Designing a small protein binder for a DUF2384 domain

The target is a DUF2384 domain-containing protein from Georgenia yuyongxinii.

Target sequence: MTQIEAWLLGEPPLHELVRLLNAHLGTTLVAALSGATVSTLAERWAVVDGLVPSPPEEERLRAAHRIWMQLAAAEGSDVARAWFIGTNPVLDGIAPVMALREGRTKDVQDAATAFTTGTWAD

Starting binder: ISREKLKAWLKETIGAAIATKAGAEGTEKILLKLRKLTKGSEAAKEVEEAIKEVRVTINVMAEAYDFFSKLLNRL

This is the structural model for those sequences.
């Protein structure tokens, strides 16, 4: 996606998206949810003219950003951050970070919607 | 979400993070032994990948524990 296309669609450039995710979730979680095994990749992705995530990594990062925005708007940053790393019964008891890492992007989006629209603690 | 439900969930999730991290650390120890036994075989590649994956789990759960504990203290 070009920089101009991203602005027209209201999405930030990928390095800005990663920078925002790093600020909210930390580089360990951002690297993990993307599928990486080296947490310093999340720092290198966040830099203008830095490394470019692979297409699967990019897909997971963009999904995480959309889900973050949905959750933070509904419950605030602390609850949203906790949600990403807490065990989730809708996701078979694993954390959303780990489900995203597995490529279960749709499942994680559905779990986020259930959390914001339903009773998740009952 | 109510304050009380959030507290209860954080306590439960802290427990889960501790247990998951400990289990992953145990698995890592077994995999490190297996790496020595499978050196030079077809299985060596899969064992190396399993070690990398279990270390991701360890690191994520350590991060989770730290964040959950700090959040719970602020409630």
């Amino acid at each position: 996606m070009t920089q101009i296309e991203a602005w027209l669609l209201g999405e930030p450039p990928l390095h800005e998206l990663v920078r925002l995710l790093n600020a909210h979730l930390g580089t360990t979680l951002v690297a993990a949810l993307s599928g990486a095994t080296v947490s310093t990749l999340a720092e290198r992705w966040a830099v203008v003219d830095g490394l470019v995530p692979s297409p699967p990594e990019e897909e997971r990062l963009r999904a995480a950003h959309r889900i973050w925005m949905q959750l933070a708007a509904a419950e605030g940053s602390d609850v949203a951050r906790a949600w990403f790393i807490g065990t989730n019964p809708v996701l078979d008891g694993i954390a959303p970070v780990m489900a995203l890492r597995e490529g279960r992007t749709k499942d994680v989006q559905d779990a986020a919607t259930a959390f914001t629209t339903g009773t998740w603690a009952d | 979400i109510s304050r009380e439900k959030l507290k209860a969930w954080l306590k439960e999730t802290i427990g889960a993070a501790i247990a998951t991290k400990a289990g992953a650390e145990g698995t890592e120890k077994i995999l490190l032994k297996l790496r020595k036994l499978t050196k030079g075989s077809e299985a060596a590649k899969e064992v190396e990948e399993a070690i990398k994956e279990v270390r991701v789990t360890i690191n994520v759960m350590a991060e989770a524990y730290d964040f959950f504990s700090k959040l719970l203290n602020r409630l």

All structures and binding effects described here are predicted by computation, and none has been measured in a laboratory.

Candidate 1. V56L, in the binder's second helix, is predicted to bind more weakly than the starting design, which remains the reference (the best design so far). Valine rests against target A32, T37 and R101, whereas leucine keeps only A32. Binder V60 and E63 also lose touch with target M98 and L29, so the longer side chain may be unseating the helix.

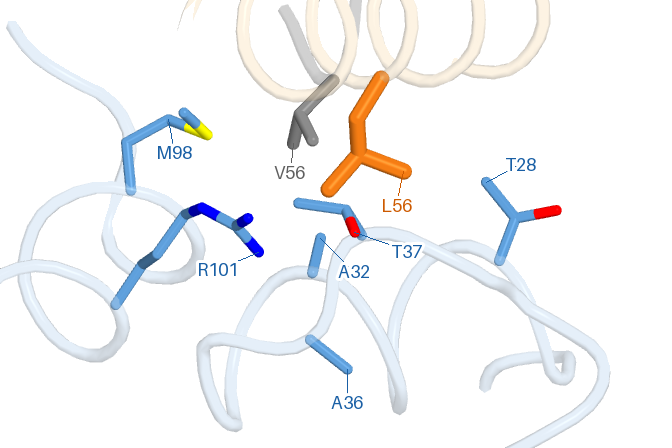
V56L near target A32, T37 and R101, with the old side chain gray, the new one orange and the target's residues blue. Only one of the repeated predictions is pictured each time, with dashes for its possible hydrogen bonds; the text goes by what most predictions agree on, which may be fewer bonds.

Candidate 2. T13S, in the first helix, makes the modelled interaction much stronger and gives a new reference. Threonine lies against target G86, while serine forms a hydrogen bond to the backbone of T87. Removing the methyl group probably lets the hydroxyl approach this target loop at a better angle.

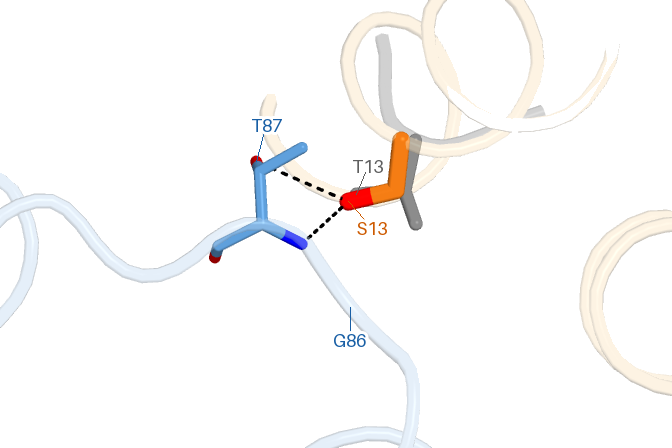
T13S beside target G86 and T87.

Candidate 3. W9F in the first helix and E53D in the second are together predicted to be advantageous, and both are carried forward. Phenylalanine keeps tryptophan's contacts with target A82, G86 and W120, but gives up W83 and a hydrogen bond to the T87 backbone. Aspartate preserves the salt bridge to target R101. Binder I1 gains contact with target E75, and binder V60 loses M98. This candidate alone cannot show which change helps.

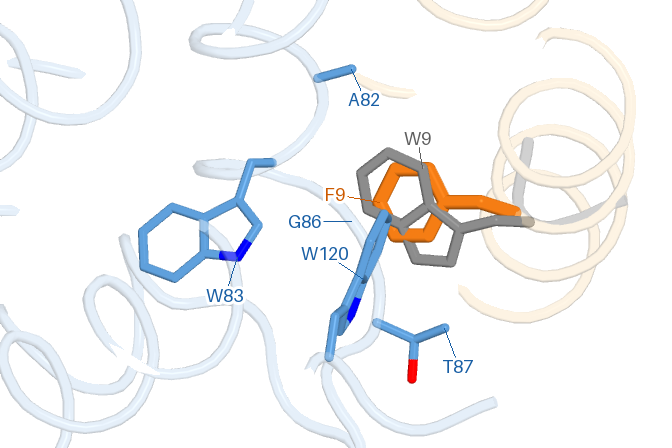
W9F among target A82, W83, G86, T87 and W120.

Candidate 4. With V56R, the binder is far less likely to bind, by the model, and no reliable bound arrangement emerges. Arginine would put a long, positively charged side chain in valine's place beside target A32, T37 and R101. Crowding and repulsion from R101 are plausible causes, and valine stays.

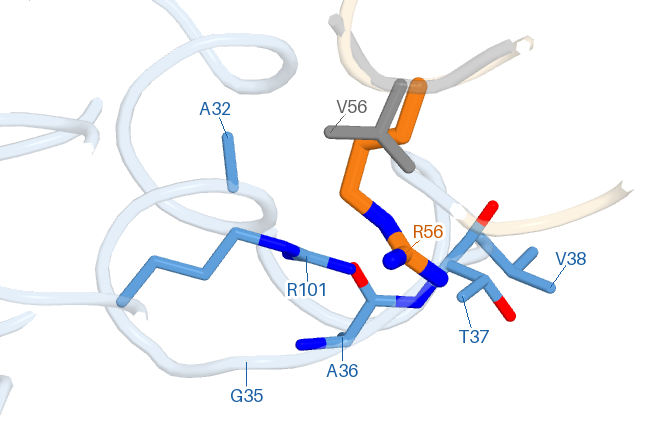
V56R laid onto the earlier design's pose, near target A32, T37 and R101.

Candidate 5. K5R, early in the first helix, is predicted to be tolerated, with no clear gain, so lysine stays. The salt bridge to target D122 gives way to a hydrogen bond with the W120 backbone. The two polar contacts appear to be worth about the same.

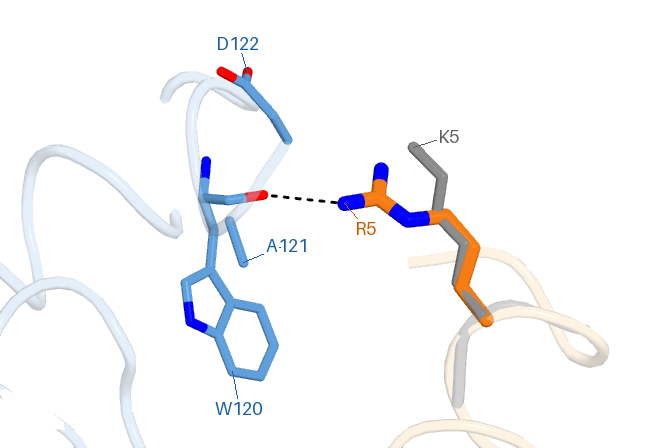
K5R beside target W120, A121 and D122.

Candidate 6. I1F, in the loop at the binder's N terminus, scores below the reference and is dropped. The backbone hydrogen bond to target E75 and the contact with W120 survive, but the ring trades packing against E75 and V79 for F115. Although binder V60 regains target M98, the branched isoleucine seems to suit this end of the interface better.

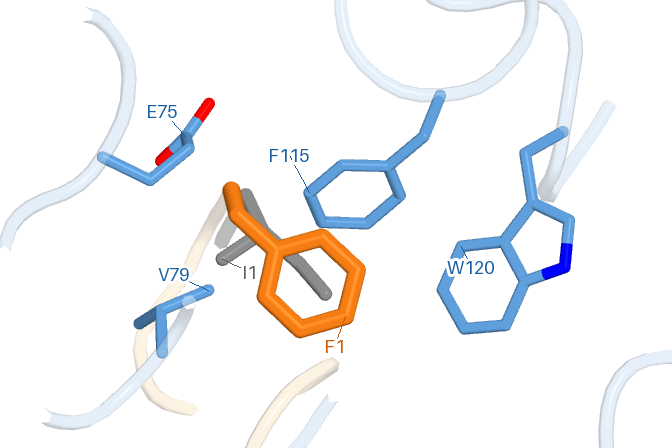
I1F among target E75, V79, F115 and W120.

Candidate 7. D53N leaves the modelled interaction about as strong as before and is not adopted. The salt bridge to target R101 becomes a hydrogen bond, and binder I1 no longer packs against target E75. A neutral polar partner for R101 appears sufficient.

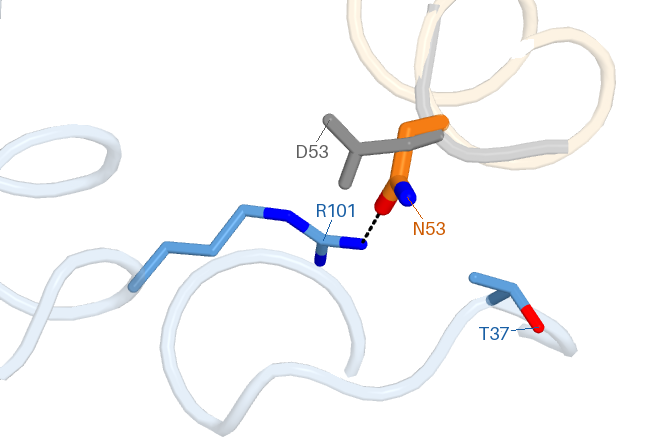
D53N near target T37 and R101.

Candidate 8. K29A, in the binder's first helix, scores level with the reference, which is retained. Neither lysine nor alanine makes lasting contact with the target, so shortening this side chain has little to disturb at the interface.

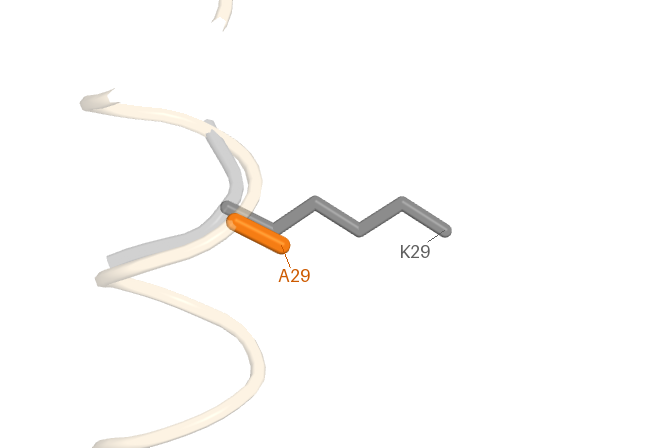
K29A, with no target residue close enough to be drawn.

Candidate 9. R74Q, near the end of the second helix, is predicted to be tolerated without improving on the reference, and arginine stays. Arginine forms a salt bridge with target D78, which glutamine only grazes. This ion pair seems to contribute little, as is common where water competes for charges at the edge of an interface.

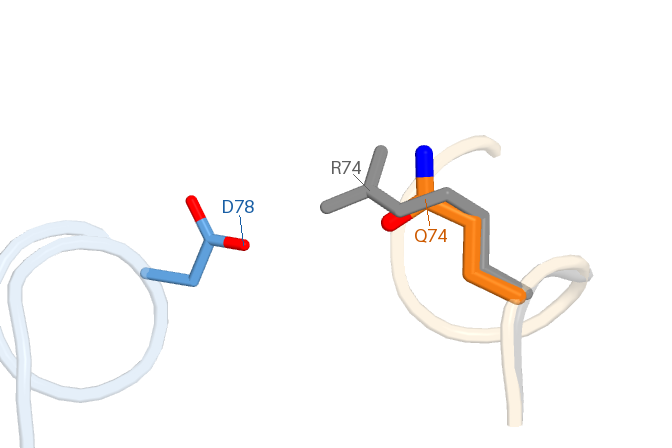
R74Q beside target D78.

Candidate 10. F9D is predicted to be severely damaging and is discarded. Phenylalanine lies against target A82, G86 and W120, whereas aspartate finds no stable partner. Binder I1 also loses its hold on target E75 and V79, though binder V60 regains M98. A carboxylate is costly to strip of water and probably suits this largely nonpolar patch poorly.

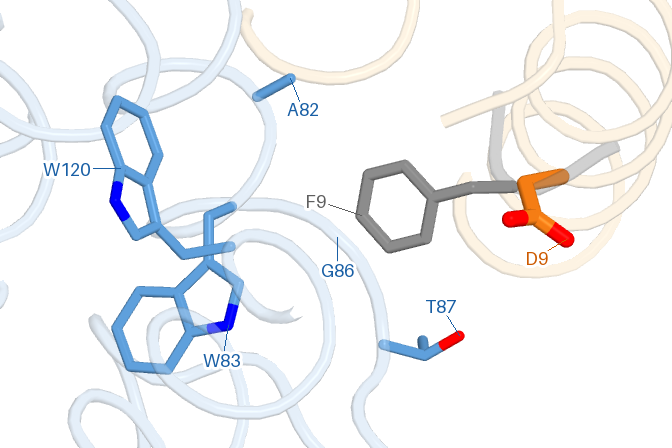
F9D among target A82, W83, G86, T87 and W120.

Candidate 11. E12M, in the first helix, is predicted to bind about as tightly as the reference and is not kept. Glutamate and methionine both lean on target T87, which suggests that this contact is largely indifferent to charge.

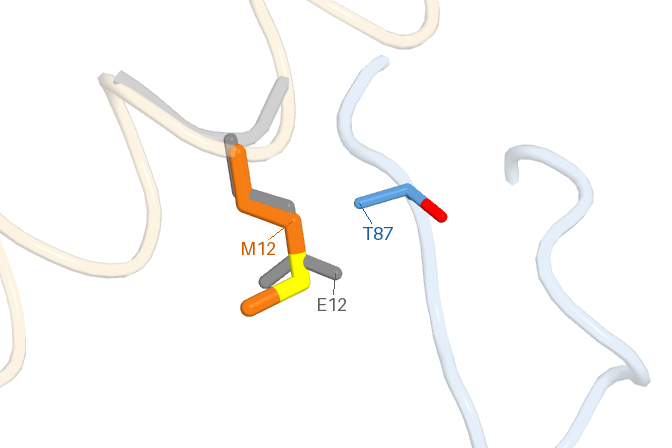
E12M beside target T87.

Candidate 12. K5E with F67R makes binding far less likely, by the model, and yields no dependable complex, so neither is kept. Glutamate places a negative charge where lysine paired with target D122. In the second helix, arginine replaces a ring nestled among target D78, R81, A82 and I85. Charge repulsion and lost packing could each contribute, but their shares cannot be separated.

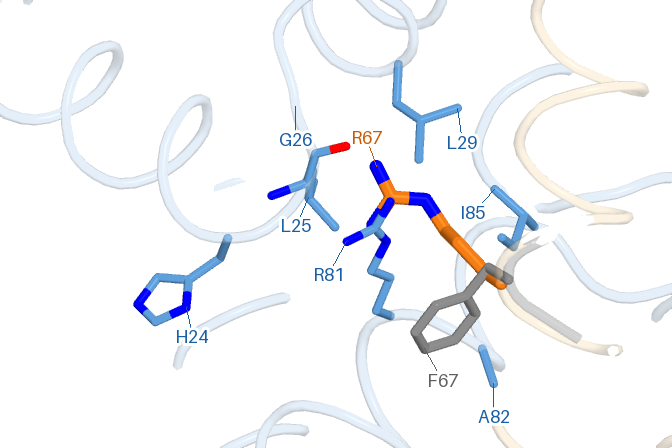
F67R laid onto the earlier design's pose, near target L29, R81, A82 and I85.

Candidate 13. S13A and K52Q together score far below the reference and are dropped. Alanine cannot make serine's hydrogen bond to the target T87 backbone, and binder F9 slips away from target G86. In the second helix, glutamine keeps lysine's contact with target T37. The missing hydroxyl is the likelier cause, though neither change is tested alone.

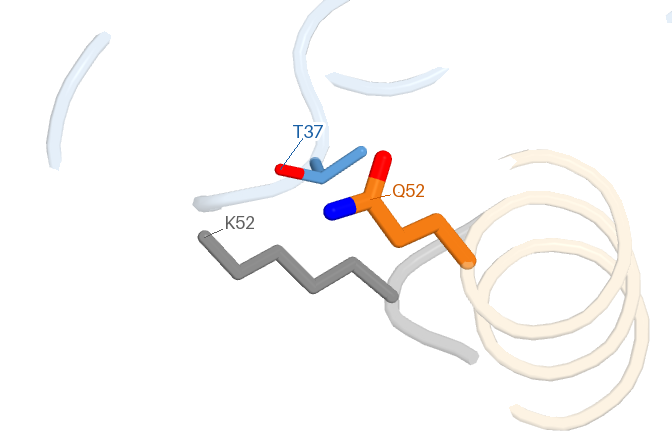
K52Q beside target T37.

Candidate 14. F68L, in the second helix, is predicted to bind more tightly, and this candidate becomes the reference. Leucine keeps phenylalanine's contacts with target A82 and I85 but releases G86. Binder S13 now reaches G86 and binder V60 regains M98, while binder I1 loses target V79. The smaller hydrophobic side chain may let both helices settle better on the target.

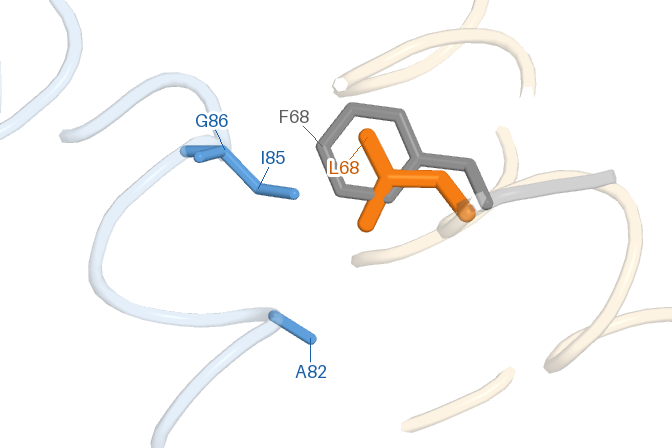
F68L against target A82, I85 and G86.

Candidate 15. F9N scores about the same as the reference, and phenylalanine stays. In this background the ring touches target A82, W83, G86 and W120, of which asparagine keeps only W120. Binder L6 also loses target V79. The contacts do not explain why so much packing can go at so little cost. The contrast with F9D points to charge as that candidate's problem, although it was tested before F68L.

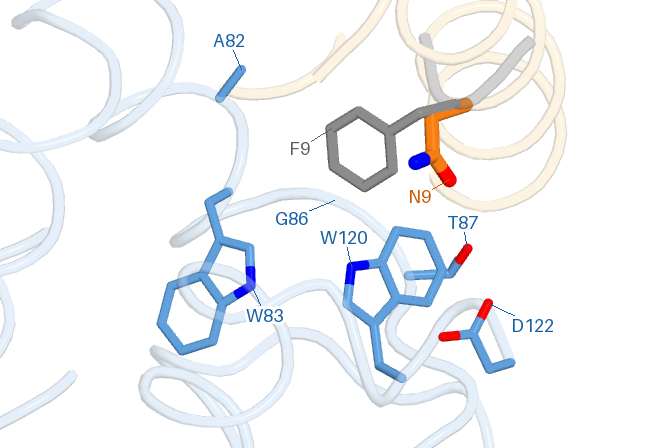
F9N near target A82, W83, G86 and W120.

Candidate 16. With V56F the modelled interaction gets weaker, and valine is retained. The ring keeps target A32, T37 and R101 and adds T28, A31 and S39. However, binder A16, K52 and V60 lose target T87, T37 and L29, respectively. As with leucine, extra bulk seems to displace the binder, outweighing the local gains.

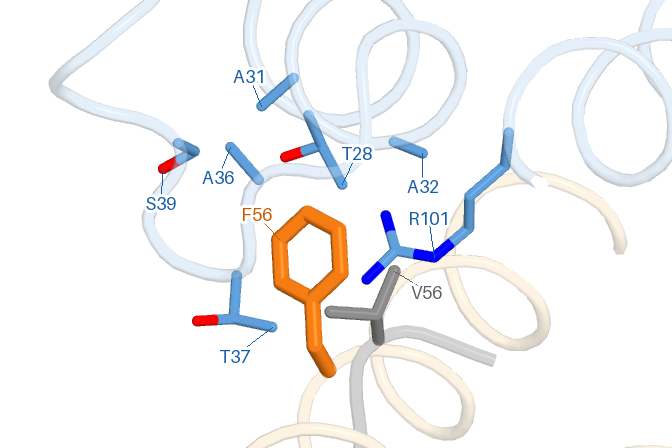
V56F among target T28, A31, A32, T37, S39 and R101.

Candidate 17. D53E, which restores the starting residue, is predicted to be tolerated with no clear benefit, so aspartate stays. Either acid forms the salt bridge to target R101. This suggests that W9F supplied the gain in candidate 3, though the background now also includes F68L.

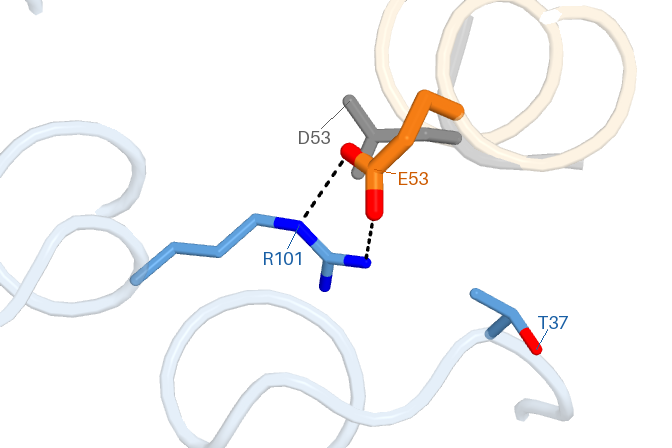
D53E near target T37 and R101.

Candidate 18. S13P with T57G is predicted to bind much more weakly, and both are discarded. Proline still touches target G86 but loses the hydrogen bond to T87. In the second helix, glycine, like threonine, only brushes target M98. Binder F9 gains target F115, while binder I1 and L6 lose E75 and V79. Both proline and glycine tend to destabilize helices, so the lost hydrogen bond may be only part of the cause.

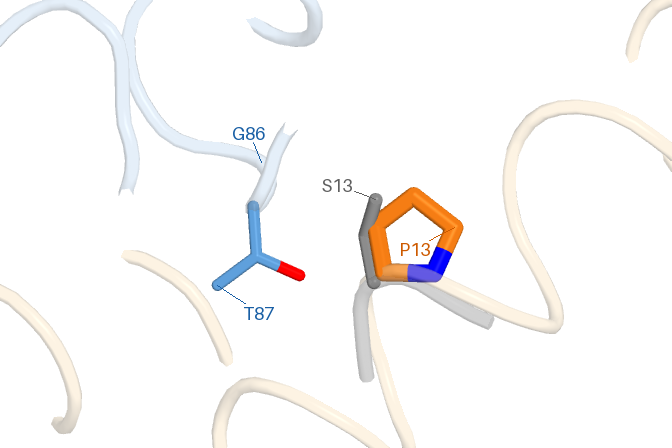
S13P beside target G86 and T87.

The best design overall is candidate 14, which carries W9F, T13S, E53D and F68L. It scores far above the starting design, and its interface is predicted with confidence.

Final binder: ISREKLKAFLKESIGAAIATKAGAEGTEKILLKLRKLTKGSEAAKEVEEAIKDVRVTINVMAEAYDFLSKLLNRL

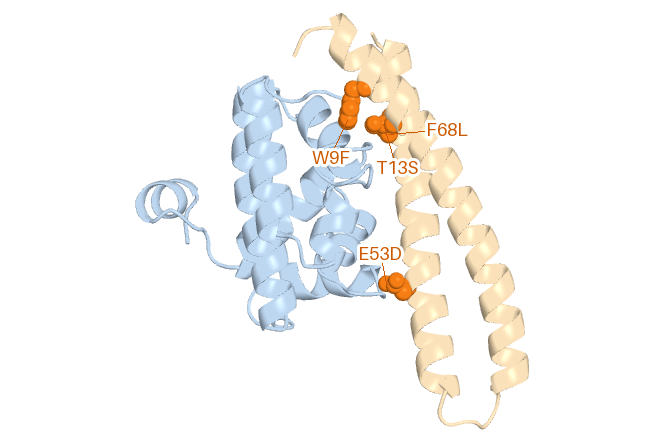
The whole final complex, with the target pale blue, the binder pale orange and the side chains that differ from the start as orange spheres.

For this target, the predictions favor modestly sized side chains that let both binder helices lie close. The clearest preference is for serine at binder position 13, hydrogen-bonded to the target T87 backbone. Position 56 favors a compact valine against target A32, T37 and R101, and position 68 favors leucine over phenylalanine against A82 and I85. Isoleucine is preferred to phenylalanine at position 1. Position 9, facing target A82, G86 and W120, accepts phenylalanine or neutral asparagine.

Binder V60, A64, F67 and L71 provide further hydrophobic contact along the second helix, although none is varied alone. Position 53 accepts either acid or asparagine opposite target R101, and positions 5, 12, 29 and 74 each tolerate a substitution. The predictions argue against larger side chains at 56, especially arginine, and against aspartate at 9. On the less direct evidence of paired changes, they also discourage removing the hydroxyl at 13, putting proline or glycine into the contacting helices, and combining an acid at 5 with arginine at 67.